Side-chain swaps in a minibinder for a bacterial nucleotidyltransferase domain protein

The target is a bacterial polymerase beta nucleotidyltransferase domain-containing protein.

Target sequence: MRKHFTEAEKKHIRQVLHERLLQCEQVRFAYLFGSFTLEGSFEDIDVAVYVTQDTLQHTDALTLSFDLADTLEQVVGLPVDVVILNTAPLALQFEAARGEPLMARCWEELADFAEQVTLRWWDTEGLRYAAML

Starting minibinder: MEERELSKEEEEFFKEFDKKVENAYKNGKLESYDVRNYEAFRDHYKLGSADDPDDAARFLERLLKKINQ

In silico complex, binder last:
Amino acid sequence: MRKHFTEAEKKHIRQVLHERLLQCEQVRFAYLFGSFTLEGSFEDIDVAVYVTQDTLQHTDALTLSFDLADTLEQVVGLPVDVVILNTAPLALQFEAARGEPLMARCWEELADFAEQVTLRWWDTEGLRYAAML
Amino acid sequence: MEERELSKEEEEFFKEFDKKVENAYKNGKLESYDVRNYEAFRDHYKLGSADDPDDAARFLERLLKKINQ
């Protein structure tokens, strides 16, 4: 069953996610994306995180995504899916960058990510369009 | 978390910067992600969580470079 929350309840969820992600020292910045950011109901909360490269040298992206999802799910009490932006496919990086920033330790770093992903997306759009024809 | 009280100077700065961002977007100087990122930064600044002045300056300077192209 899809979840229905007021805008005030959604604002509280955003604040909880923001505060908990700031406690995760490995997280450089994060986005909220997917159906939670749209009008209407949602089934789960999609969060994208960009972590330090040192973190990925010690923990693989899949393990990290499950660990972060568990952490966030515990504090919000709702299903959370986590994407590790460092290794995600370009299409997913682009989708996340069109979402809502949840936190950033360095806003210039977040801005650079959004710009570079968007430029790469458009640089490859012609090939994707041609392949569809 | 409650919004902190902004100084008169901070309020005027954001009032004018909001206009710069809006106009630049309408004129094709900024992308939609630039606007979303600015708005998120502004909101977090008001909450006290975007309070590193050097990072704030670099972020806003990045936007100004695009606005002034």

Nothing here rests on measurements; every structure and every effect on binding is predicted.

The first round swaps Arg62→Lys in the binder's third helix, where arginine lies against the target's Ala111 and Asp112 and forms salt bridges with Asp112 and Glu115. Under this swap, predicted affinity hardly moves, and the starting design remains the baseline. Lysine keeps both bridges, which suggests that either positive side chain suits this acidic patch.

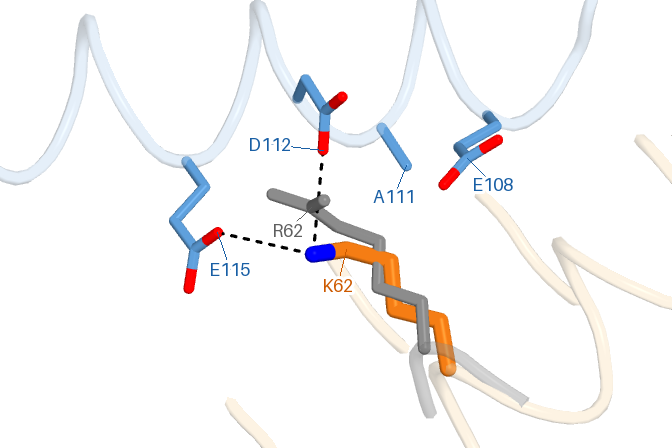
Arg62→Lys, with the old side chain in gray, the new one in orange, and target Glu108, Ala111, Asp112 and Glu115 in blue. Here and below, any dashes link polar atoms that lie close in one sampled model; the text goes by what most predictions agree on, which may be fewer bonds.

Round two pairs Ala40→Phe in helix 2 with Asp55→Asn in helix 3. Ala40 touches target Pro101 and Trp107, while Asp55 hydrogen-bonds to the backbone of Trp107 and Glu108. Binding holds about steady, per the model, and neither swap is kept. Phenylalanine also reaches target Leu102, Met103 and Leu110, but asparagine loses the bond to Glu108, so the effects may cancel.

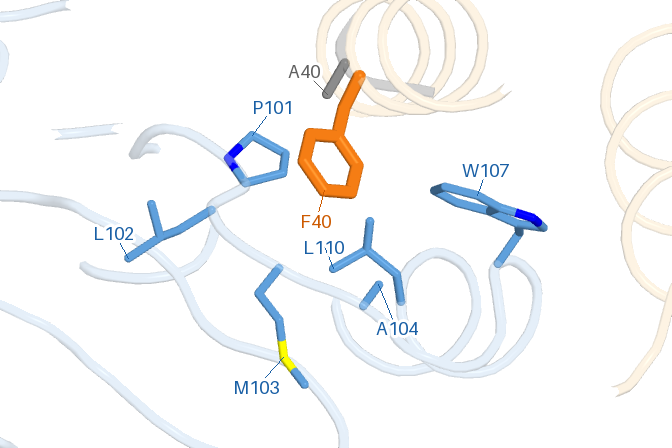
Ala40→Phe among target Pro101, Leu102, Met103, Trp107 and Leu110.

Round three makes Ser49→Thr in a binder loop, where serine only grazes target His18. The variant gains a great deal of predicted affinity and becomes the baseline. Threonine hydrogen-bonds to His18 and rests against both it and target Leu22. Its extra methyl group probably adds packing while holding the hydroxyl in place.

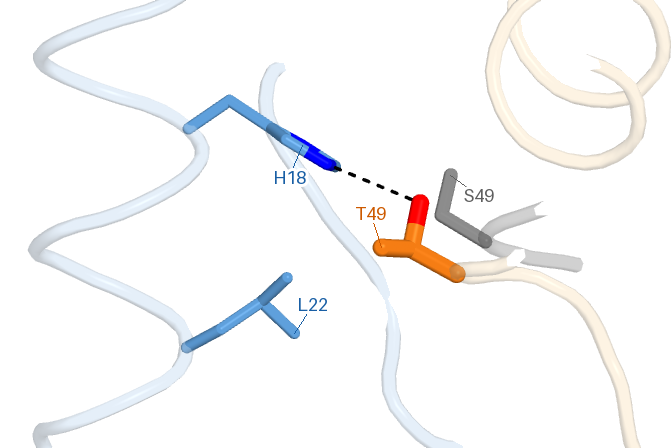
Ser49→Thr beside target His18 and Leu22.

Round four combines Met1→Ser, Thr49→Ser and Asp55→Trp. Met1 contacts target Gln15 and Glu19, Thr49 holds His18 and Leu22, and Asp55 bonds to the target backbone. The computation predicts much weaker binding, so the baseline stands. The variant cannot be placed reliably on the target. Undoing the threonine likely hurts, and tryptophan cannot accept hydrogen bonds as aspartate does, but their shares are unknown.

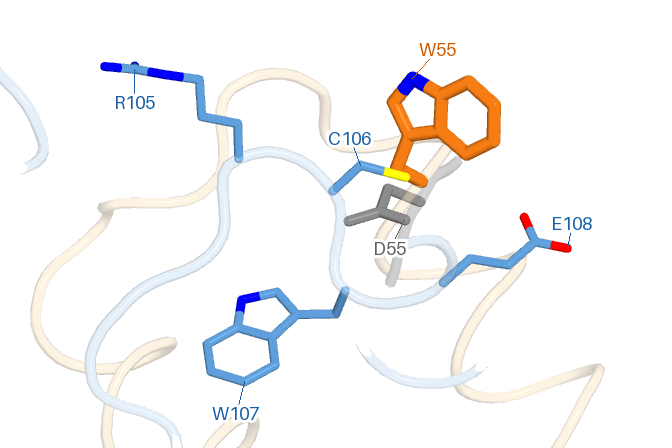
Asp55→Trp with target Arg105, Cys106, Trp107 and Glu108.

Round five brings Asp34→Glu, His44→Lys and Thr49→Ile. In the binder's second helix, Asp34 has no lasting contact and His44 touches target His18, Leu102 and Trp107; Thr49 bonds to that same His18. Under these swaps, predicted affinity moves downward, and they are dropped. Lysine loses Leu102, while isoleucine loses Leu22 and, lacking a hydroxyl, the hydrogen bond. Either swap could be responsible.

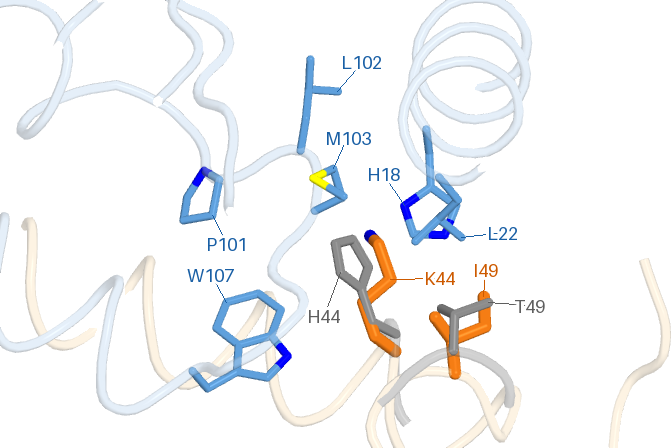
His44→Lys and Thr49→Ile near target His18, Leu22, Leu102 and Trp107.

Round six tries Tyr33→Asn and Asn37→Val in helix 2. Tyr33 lies across target Ala114, Glu115 and Thr118, and Asn37 meets Leu110. Binding drops sharply, per the model, leaving the baseline unchanged. Valine adds a contact with target Ala111, but Asn33 scarcely reaches the tyrosine's partners, and binder Thr49 loses its hydrogen bond. The missing ring is a plausible cause, though it is not tested alone.

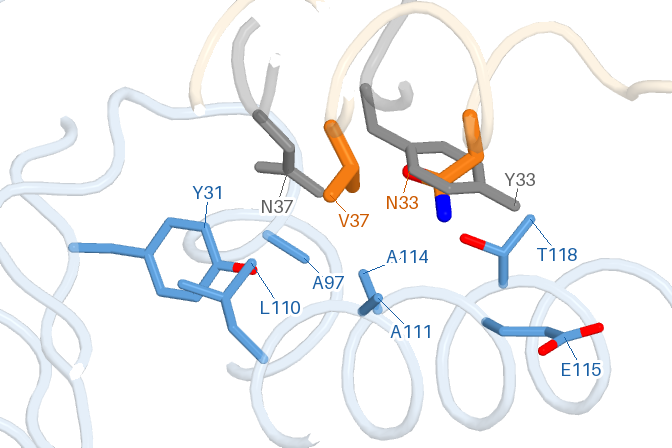
Tyr33→Asn and Asn37→Val facing target Leu110, Ala111, Ala114, Glu115 and Thr118.

Round seven makes His44→Leu and Arg58→Lys. His44 sits among target His18, Leu102 and Trp107, and Arg58, in helix 3, forms a salt bridge with target Glu108. The variant loses predicted affinity and is set aside. Lys58 only brushes Glu108, and Leu44 misses Leu102, as lysine did there. Histidine's flat ring may fit that spot better than either chain.

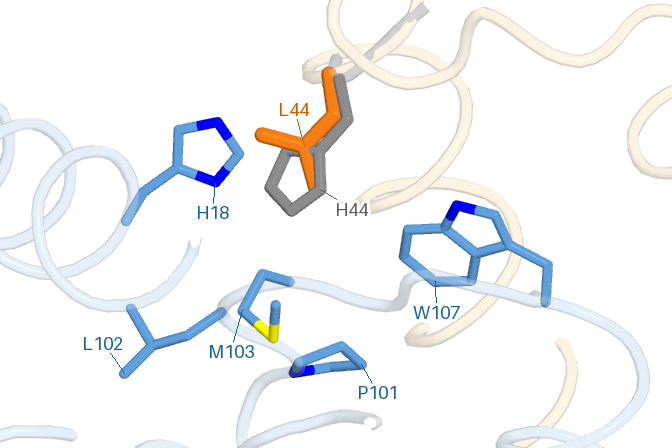
His44→Leu beside target His18, Leu102 and Trp107.

Round eight swaps Arg62→Met, at the residue bridging to target Asp112 and Glu115. This is predicted to weaken binding, so arginine stays. Methionine touches target Glu108 and Ala111 but makes no salt bridges. Since lysine is tolerated here, positive charge appears to be what matters.

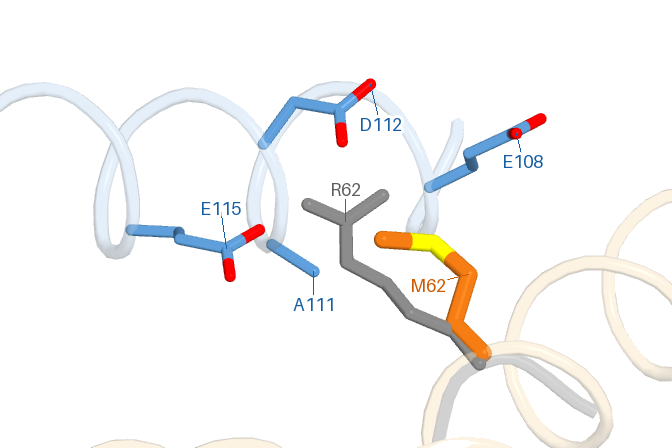
Arg62→Met with target Glu108, Ala111, Asp112 and Glu115.

Round nine joins Asp34→Glu with Arg36→Val in helix 2. Asp34 has no steady partner, while Arg36 hydrogen-bonds to the backbone of target Arg98 and Gly99. Under this pair, modelled affinity moves upward, and both swaps enter the baseline. Glu34 also finds no partner, and Val36 merely skims target Gly99, Glu100 and Pro101. The contacts do not explain the gain, though removing a positive charge beside Arg98 might help.

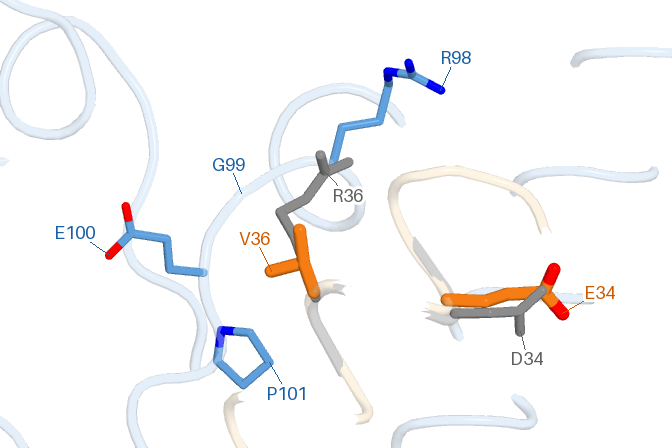
Arg36→Val and Asp34→Glu with target Arg98, Gly99, Glu100 and Pro101.

Round ten tries Tyr33→Phe and Asn37→Pro. The tyrosine now touches target Arg98, Ala114 and Thr118, and the asparagine touches Leu110. Binding falls steeply in the model, and the pair is discarded. Proline keeps Leu110, but the ring shifts toward target Glu115 and Trp122, and binder Arg62 loses a salt bridge it has acquired with Glu108. This round alone cannot separate the two swaps.

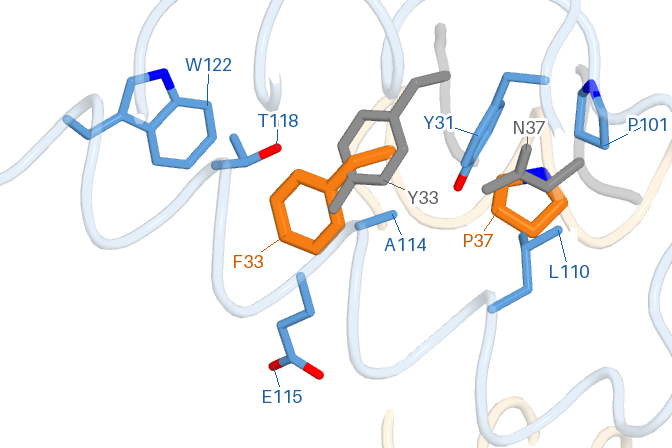
Tyr33→Phe and Asn37→Pro near target Leu110, Glu115, Thr118 and Trp122.

Round eleven makes Tyr33→Phe alone, changing the ring that rests on target Arg98, Ala114 and Thr118. The variant loses computed affinity, so tyrosine stays. Phenylalanine keeps the same partners. The hydroxyl therefore seems to matter, although the contacts do not show why.

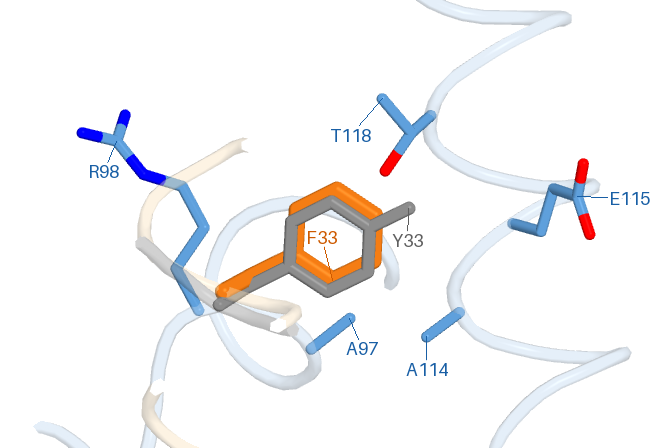
Tyr33→Phe against target Arg98, Ala114 and Thr118.

Round twelve combines Asn37→Trp and Leu47→Tyr in helix 2, where the old residues touch target Leu110 and, faintly, His18, respectively. The prediction is much weaker binding, and neither is kept. Tyr47 hydrogen-bonds to target Gln15, and Trp37 spreads over Pro101, Ala111, Ala114 and Glu115. Meanwhile binder Tyr33 loses Ala114 and Thr118, suggesting that the bulky indole crowds it out.

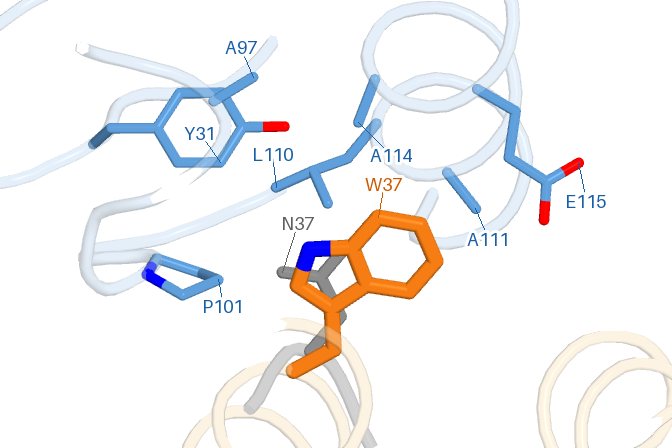
Asn37→Trp among target Pro101, Leu110, Ala111, Ala114 and Glu115.

Round thirteen makes Val36→Glu and Ala50→Val. Val36 skims target Gly99 through Pro101, and Ala50, in a binder loop, touches target Trp107. Under these swaps, expected affinity stays about level, and the baseline holds. Both new residues keep the old contacts, so these positions seem to have some latitude.

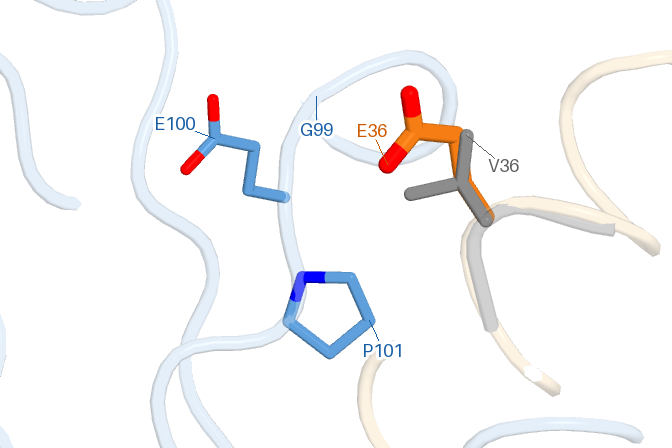
Val36→Glu beside target Gly99, Glu100 and Pro101.

Round fourteen tries Asn37→Pro by itself, at the contact with target Leu110. Binding drops, per the model, and the baseline keeps asparagine. Proline still meets Leu110, but binder Tyr33 slides off target Ala114 toward Glu115 and Trp122, and Arg62 loses its bridge to Glu108. Proline's rigid backbone may alter how helix 2 sits.

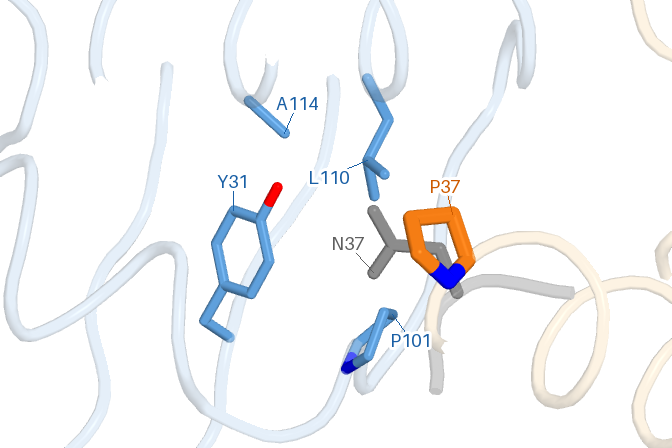
Asn37→Pro with target Tyr31, Pro101, Leu110 and Ala114.

Round fifteen combines Phe17→Met, Val36→Leu and Asn37→Pro. Phe17, in helix 1, has no stable target contact, Val36 lightly meets target Gly99 through Pro101, and Asn37 touches Leu110. This variant gains predicted affinity and becomes the baseline. Proline now reaches target Pro101 as well, binder Glu31 meets Trp122, and Tyr33 adds Glu115 while keeping Ala114. Met17 and Leu36 make little or no contact, so one or both may help indirectly, by letting the proline-bearing helix settle differently.

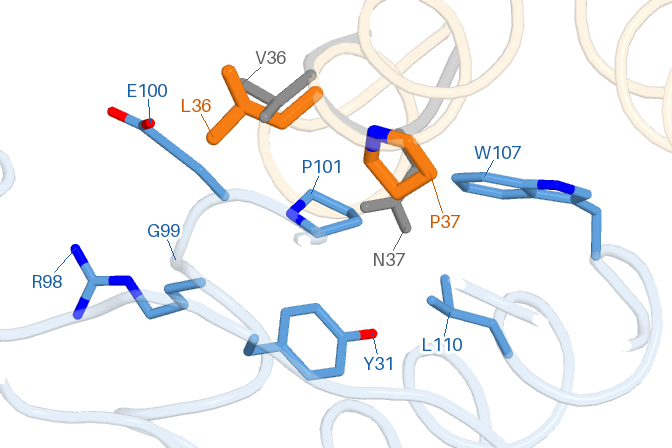
Asn37→Pro and Val36→Leu near target Arg98, Gly99, Pro101 and Leu110.

Round sixteen makes Tyr33→Phe, Phe59→Val and Arg62→Tyr. Tyr33 covers target Ala114, Glu115 and Thr118; in helix 3, Phe59 leans on target Trp107 and Ala111, and Arg62 bridges to Glu108, Asp112 and Glu115. The swaps are predicted to weaken binding greatly and are dropped. No dependable bound arrangement emerges. Losing the hydroxyl at 33 and the charge at 62 each hurts in earlier rounds, and shrinking Phe59 may add to the cost.

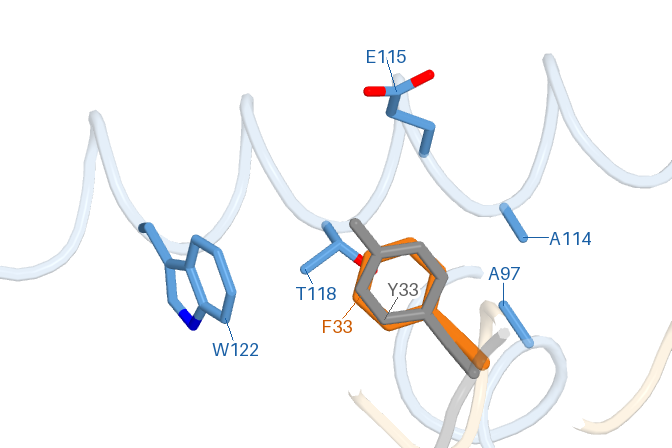
Tyr33→Phe, with the variant laid onto the earlier design's pose, near target Ala114, Glu115, Thr118 and Trp122.

The best design overall comes from round fifteen and carries Phe17→Met, Asp34→Glu, Arg36→Leu (by way of valine), Asn37→Pro and Ser49→Thr. It is predicted to bind far better than the start, with a confidently modelled interface.

Final sequence: MEERELSKEEEEFFKEMDKKVENAYKNGKLESYEVLPYEAFRDHYKLGTADDPDDAARFLERLLKKINQ

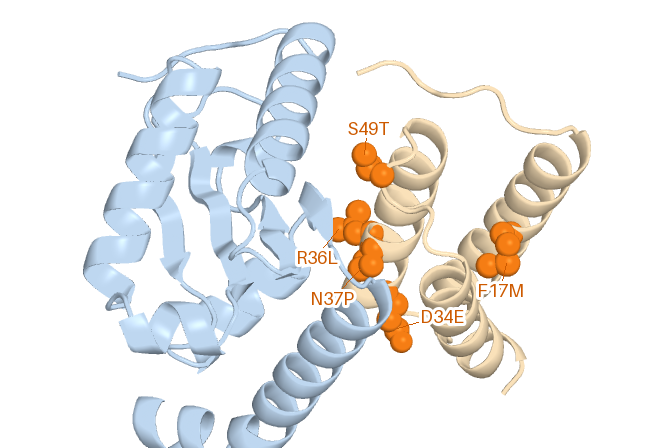
The final complex, with the target in pale blue, the binder in pale orange, and side chains that differ from the start as orange spheres.

The predictions favor a binder that surrounds target Trp107, here with Ala40, Phe41, His44, Ala50 and Phe59, while Asp55 hydrogen-bonds to the neighboring backbone. The clearest preferences in the binder are threonine at 49 for target His18 and Leu22, tyrosine at 33 for Ala114 and Thr118, and a positive charge at 62 for Asp112 and Glu115, the latter also paired with binder Lys66. Position 36 needs no arginine, and proline at 37 is favored only in company with Met17 and Leu36.

The predictions argue against neutralizing position 62, removing the hydroxyl at 33 or returning to serine at 49. On the less certain evidence of combined swaps, they also discourage replacing His44 or putting tryptophan at 37 or 55.